# Side-chain swaps in an antibody Fv against a Rieske domain protein

The site on this Rieske domain-containing protein from an Acidobacteriota bacterium posed a mixed chemical problem. Acidic side chains, costly to bury without a polar partner, lay beside nonpolar patches that invited close packing. All structures were models, and computation alone decided whether a swap strengthened, weakened or maintained binding.

Target sequence: MAGNYQELQAKMTWFKAATLDQLKERKKALVCIQGLDILIVYDSGTVHALENICSHEDASLFEGCIEGDDILCPLHSWRFNYKTGSCLTGDDFDLPVYKTKIVNNTIWVDVEE

Starting Fv: VH: QVQLVQSGAEVKKPGSSVKVSCKASGGTFSGLGVSWVRQAPGQGLEWMGWINPGLGKTNYAQKFQGRVIITADESSNTAYMELNSLKSEDTAVYYCAKPETVIPFGGRRTSSYGLAIWGQGTMVTVSS VL: DIVLTQTPLSLPVSLGDQASISCRSSQSLDNIFIPNPLHWYLQKPGQSPKLLIYKISFRASGVPDRFSGSGSGTDFTLKISRVEAEDLGVYFCSQSSYSPPSTFGAGTKLELK

The two are predicted to dock like this:
Amino acid sequence: MAGNYQELQAKMTWFKAATLDQLKERKKALVCIQGLDILIVYDSGTVHALENICSHEDASLFEGCIEGDDILCPLHSWRFNYKTGSCLTGDDFDLPVYKTKIVNNTIWVDVEE
Amino acid sequence: QVQLVQSGAEVKKPGSSVKVSCKASGGTFSGLGVSWVRQAPGQGLEWMGWINPGLGKTNYAQKFQGRVIITADESSNTAYMELNSLKSEDTAVYYCAKPETVIPFGGRRTSSYGLAIWGQGTMVTVSS
Amino acid sequence: DIVLTQTPLSLPVSLGDQASISCRSSQSLDNIFIPNPLHWYLQKPGQSPKLLIYKISFRASGVPDRFSGSGSGTDFTLKISRVEAEDLGVYFCSQSSYSPPSTFGAGTKLELK
């Protein structure tokens, strides 16, 4: 719906995902933004966001284990750096990552490239 | 494209058991698993349970806990649903169904969460 | 357990009518850590159910644009802008995440007057 700001409605790519307080007691969260499943990982005051579907066999990475800077797929232990999306197990399997920001305890995710 | 093909119709007596198979072709159950849903004649859809063979997880609706056993054989790409202690109220069509990976935009992959792929259904009739 | 209540249970229409079906959940589906959004299915006589709308508003593959879904919180709506003969059947709402449990509404039969 248009409102008072027709020009401001042209494009929005940043979406609220979670609060920092909710996430920092847990290591990860799964959020649905614009129909996309986005895995959010907390690491020492920073947050990282990446595609949740493992590129190998479509398992949910949310079900996997975090080891250092990596998330391990629960199905075949394929390994992805959650900060960069890089696949450490196979070539050409990197995952998309999303930009994040924290504003007043709210985590925002940019779903446009 | 994954397709789900189920075993044929069965007629059972009260107190017996039924085991329905669901074979995936053109792919696997993937990391999203497969659900079993039933529908009594003229009634709505009722979720019974789910298995994710790769994760070693199962989950059953409380109504069926203790009577339903859902298993899978990954070598044959086949899931099974066994319902024990059958009653006339268990007369229904039994479906297997799973989500699929979709690309809503931008090459981004996600799960539909909704059950996008359904078997053809297996009629189980329980009568004396 | 989440209970989904559909209204109406029967919706008589003429071809070309606009149709609207409501689904209300017993608790909010605005989940923070594991989303469980609402989906819509159509079951035609003698057929398996077919996914129409997933994650509230996204049309499944091959679903015409006369179908639209909307809503948030506890209140969700499926709309058909111009009913065609192939749209007749029973519509179910359902909620689920990437893994169970899941529930279904009781269904709404769309039928000719």

Numbering ran sequentially along each chain, without an antibody numbering scheme. Each trial was compared with the template, the best design up to that point.

## Trial 1

Heavy-chain P to L at position 104 and light-chain P to T at position 37 together came out ahead in the prediction, and formed the new template. In CDR-H3, proline had touched target L36; the longer leucine also reached G35. Light-chain position 37 made no lasting contact either way. Wider nonpolar coverage may have helped, although neither swap was tested alone.

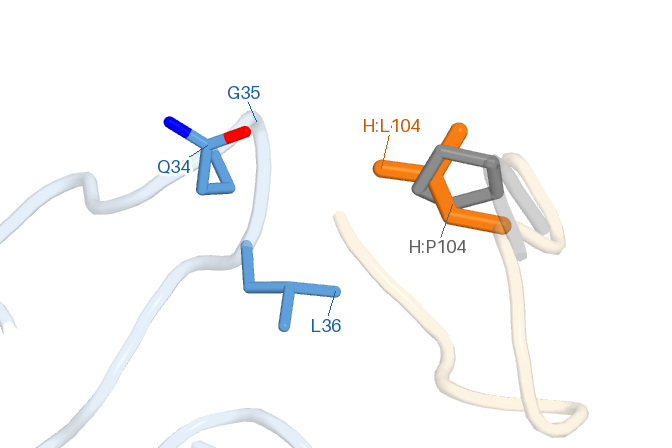
Heavy-chain P104L near target Q34, G35 and L36, with the old side chain gray, the new one orange and target residues blue. Here and below, any dashes link polar atoms that lie close in one sampled model; some don't hold up in repeat predictions, and the text doesn't count them.

## Trial 2

Light-chain F to Y at position 33 and F to I at position 58 left predicted binding about level, and the template stood. Y33 retained target R26 but gave up Q22 and A29. I58 only grazed target G35, whereas phenylalanine had covered Q34 and G35. This packing was apparently dispensable, or was offset by a new contact between light-chain P35 and target C32.

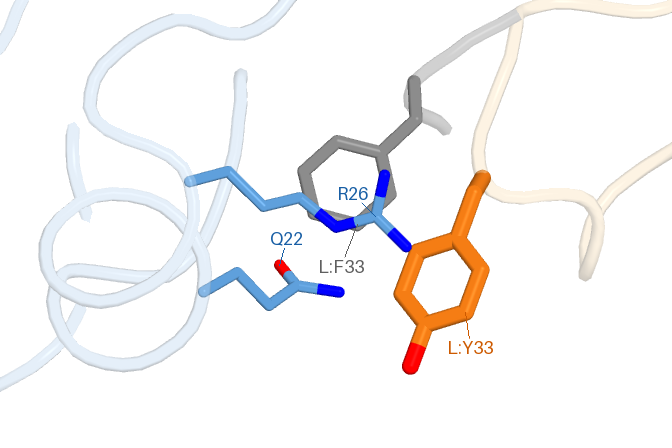
Light-chain F33Y near target Q22 and R26, with the old binder overlaid on the new pose.

## Trial 3

With heavy-chain L to V at position 55 and light-chain K to F at position 55, the design underperformed in silico and was dropped. Valine kept target P74 but lost E63. In CDR-L2, phenylalanine preserved packing on target C32 and G35, but could replace neither lysine's salt bridge to D37 nor its hydrogen bond to the G35 backbone. Those polar losses plausibly contributed, as did a broken salt bridge between heavy-chain R109 and target E51.

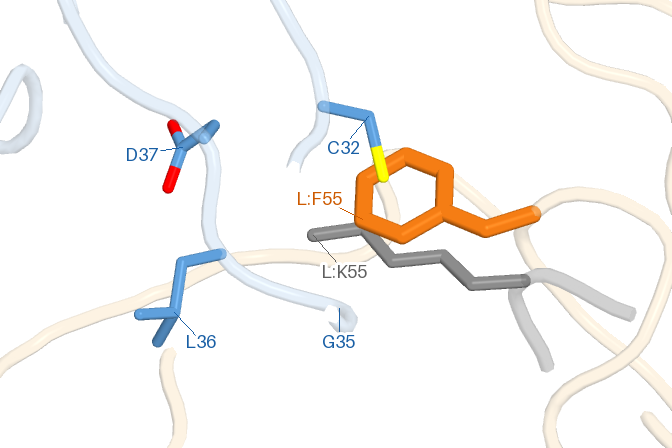
Light-chain K55F beside target C32, G35, L36 and D37.

## Trial 4

Heavy-chain G to F at position 31 and G to V at position 54, with light-chain Y to T at position 98, were predicted to bind worse and were not kept. Both former glycines now packed against target L75, and F31 also met E57. In CDR-L3, however, tyrosine had spanned target L30, S60, F62 and E63 and hydrogen-bonded to E63, while the short threonine scarcely reached L30 and E63. That loss may have outweighed the added packing.

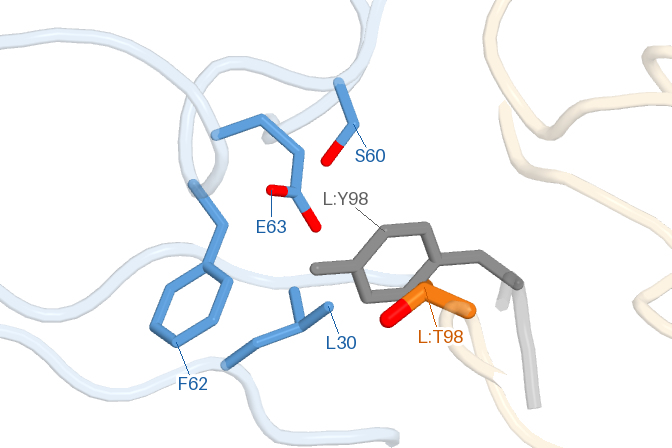
Light-chain Y98T with target L30, S60, F62 and E63.

## Trial 5

Heavy-chain S to R at position 111, light-chain F to R at position 33 and light-chain Y to I at position 98 proved far inferior by the score and were discarded. The Fv adopted a different pose. R111 bonded to the backbone of target D92 instead of serine's partner D37, R33 had no stable contact, and I98 lay on target W78 and G90. Removing two aromatic residues at once may have undermined the original arrangement.

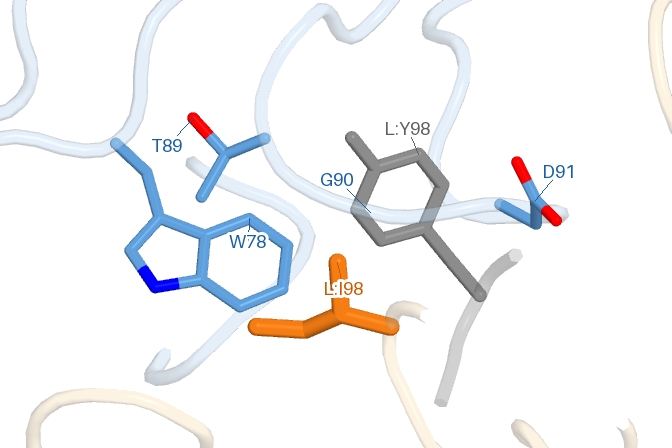
Light-chain Y98I near target W78, T89, G90 and D91, with the old binder overlaid on the new pose.

## Trial 6

A much weaker binder was expected from heavy-chain L to H at position 104 combined with light-chain F to V at position 33 and K to F at position 55, so the template stayed. The pose shifted. H104 lost target L36, V33 left the Q22, R26 and A29 patch for F62, and F55 again lacked lysine's polar bonds. Heavy-chain T101 also lost its hydrogen bond to target D58, and the damage could not be assigned to one swap.

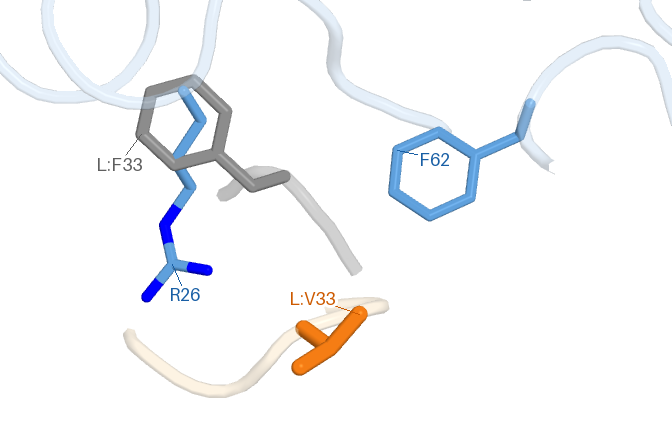
Light-chain F33V near target R26 and F62, with the old binder overlaid on the new pose.

## Trial 7

Heavy-chain G to M at position 31 and G to W at position 54 came out behind in the prediction and were set aside. The glycines had only brushed the target; M31 packed against its A59 and L75, and W54 against L75. These gains did not explain the outcome. Glycine may have allowed loop conformations that larger residues strained, which could also have affected trial 4.

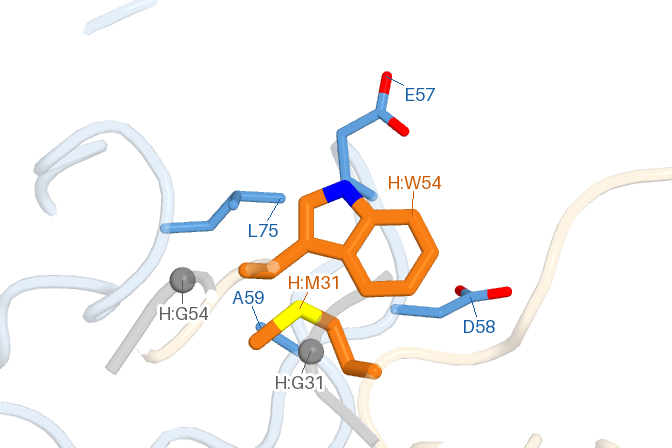
Heavy-chain G31M and G54W near target E57, D58, A59 and L75.

## Trial 8

Heavy-chain S to R at position 30 and S to T at position 111, together with light-chain P to R at position 35, underperformed in silico and were rejected. R30 gained a salt bridge to target E57 and a hydrogen bond to H76, while T111 kept the backbone bond to D37. Proline's packing on target L30 and V31 largely vanished, suggesting that a long, charged side chain suited this nonpolar strand poorly.

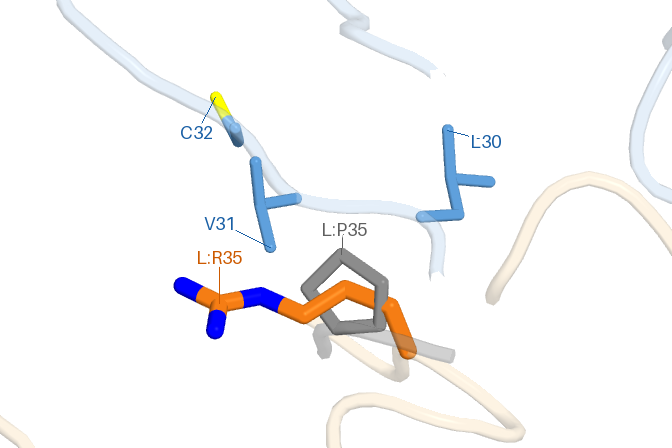
Light-chain P35R beside target L30, V31 and C32.

## Trial 9

Heavy-chain L to F at position 104 and S to G at position 111 tied, roughly, in the prediction, leaving the template unchanged. Phenylalanine covered target G35 and L36 as leucine had. G111 maintained the hydrogen bond to target D37, which came from the binder's backbone and needed no side chain.

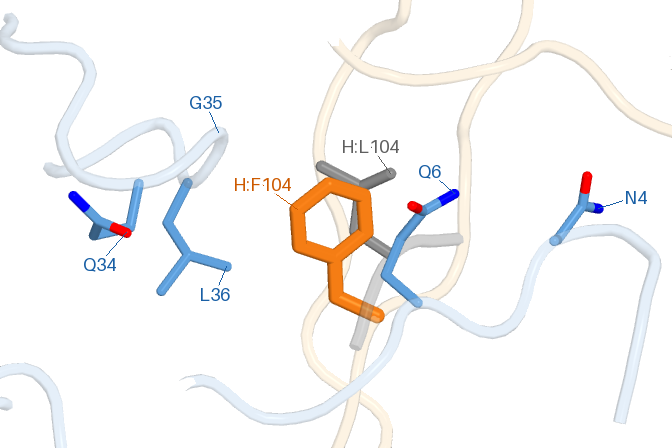
Heavy-chain L104F near target N4, Q6, Q34, G35 and L36.

## Trial 10

Heavy-chain K to I at position 57 with light-chain Y to F at position 98 was predicted to bind about as well as the template, which was retained. Lysine's salt bridge and tyrosine's hydrogen bond to target E63 both disappeared, as did the bridge from heavy-chain R109 to target E51. F98 still packed against target L30, S60, F62 and E63, so the ring seemed to matter more than these polar bonds.

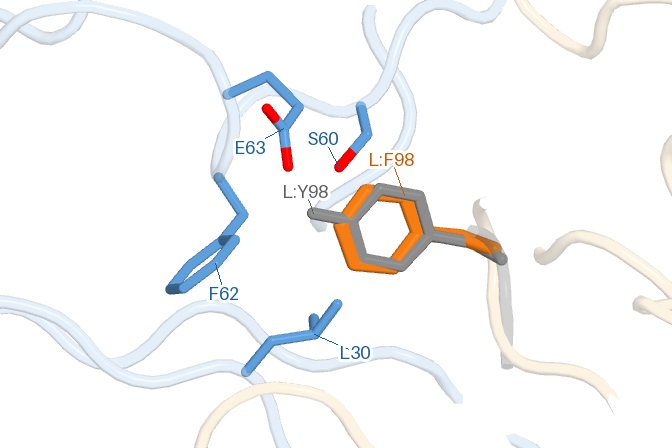
Light-chain Y98F with target L30, S60, F62 and E63.

## Trial 11

Heavy-chain I to T at position 103 and Y to H at position 113 outperformed the template in silico and replaced it. Position 103 had no persistent contact before or after. Histidine, like tyrosine, packed against and hydrogen-bonded to target D37. Light-chain Y98 moved its hydrogen bond from target E63 to D37, and heavy-chain R108 regained one to target Y98. The smaller ring may have let neighbors settle differently, but the two swaps were not separated.

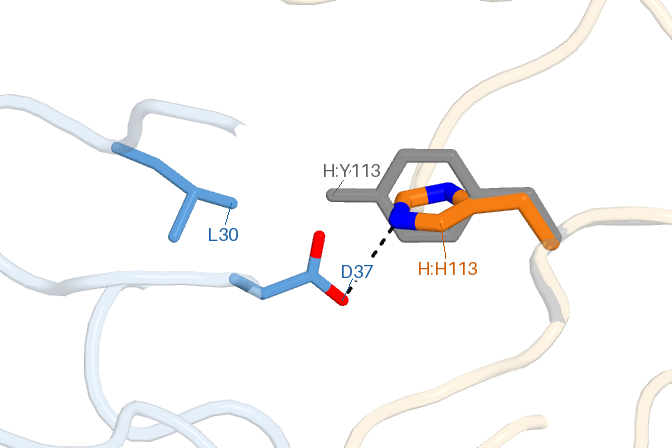
Heavy-chain Y113H beside target L30 and D37.

## Trial 12

Heavy-chain F to R at position 105 and T to H at position 110, plus light-chain Y to T at position 98, fell far behind in the prediction and were abandoned. R105 turned a packing contact with target E113 into a salt bridge. H110 merely rested against target D37, where threonine had hydrogen-bonded to both side chain and backbone, and T98 retained only target L30. One new charge pair apparently could not repay those losses.

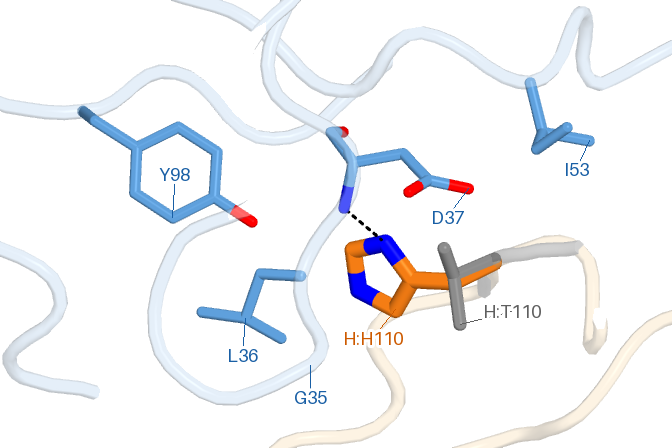
Heavy-chain T110H near target G35, L36, D37, I53 and Y98.

## Trial 13

Heavy-chain N to S at position 52 and L to R at position 55, with light-chain L to I at position 38, were superior by the score and became the template. Positions 52 and 38 made no regular target contact. R55 packed against target P74 and L75 as leucine had, presumably through its aliphatic stem, and light-chain Y98 returned from target D37 to E63. Arginine's charge may have suited the acidic surroundings, but it formed no salt bridge, and the contacts left the gain unexplained.

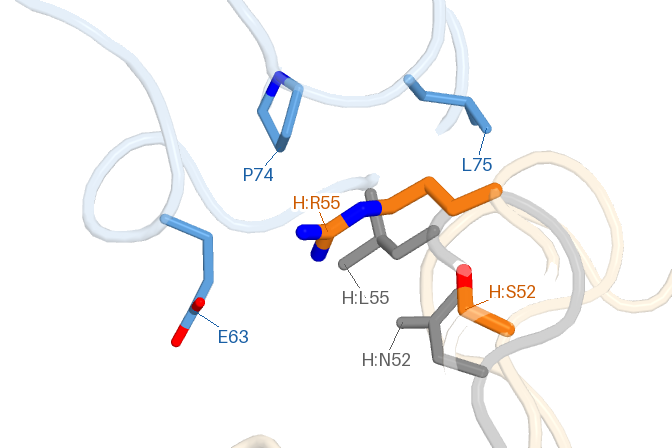
Heavy-chain L55R and N52S near target E63, P74 and L75.

## Trial 14

Heavy-chain G to P at position 31 and R to W at position 55 gave what was expected to be a weaker binder, and neither was adopted. Proline packed against target E57, D58, A59 and L75, but glycine's backbone hydrogen bond to E57 was lost. W55 exchanged target L75 for E63 while keeping P74. The missing bond, a stiffer loop or the lost positive charge could each have contributed.

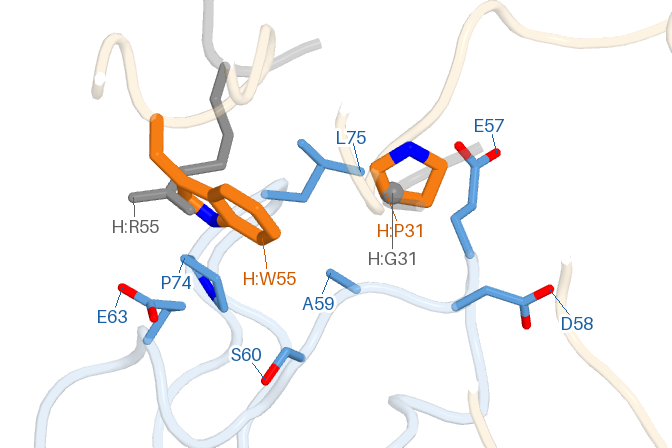
Heavy-chain G31P and R55W near target E57, D58, A59, S60, E63, P74 and L75.

## The final design and the target's preferences

The best design came from trial 13 and carried heavy-chain S52, R55, T103, L104 and H113 and light-chain T37 and I38. It was predicted to bind far better than the start, with a confidently modelled interface.

Final Fv: VH: QVQLVQSGAEVKKPGSSVKVSCKASGGTFSGLGVSWVRQAPGQGLEWMGWISPGRGKTNYAQKFQGRVIITADESSNTAYMELNSLKSEDTAVYYCAKPETVTLFGGRRTSSHGLAIWGQGTMVTVSS VL: DIVLTQTPLSLPVSLGDQASISCRSSQSLDNIFIPNTIHWYLQKPGQSPKLLIYKISFRASGVPDRFSGSGSGTDFTLKISRVEAEDLGVYFCSQSSYSPPSTFGAGTKLELK

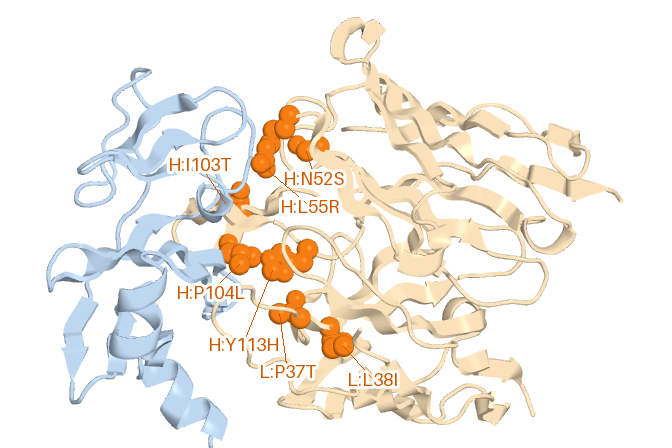
The final complex, with the target pale blue, the binder pale orange and side chains that differ from the start as orange spheres.

The predictions favored polar partners around target D37: heavy-chain T110 and H113 and light-chain K55. Target D58 was held by heavy-chain T101 and R109, whereas polar bonds to target E63 appeared dispensable.

For packing, they favored an aromatic ring at light-chain 98 over target L30, S60 and F62, another at light-chain 33 against target R26, and light-chain P35 on the target's L30–C32 strand. Leucine or phenylalanine at heavy-chain 104 suited target G35 and L36, and heavy-chain R55 fitted over target P74 and L75.

Although the swaps were always grouped, the predictions argued against replacing heavy-chain G31 or G54 with larger residues, removing the ring at light-chain 33 or 98, stripping polar partners from target D37, and accepting new salt bridges at the cost of established packing.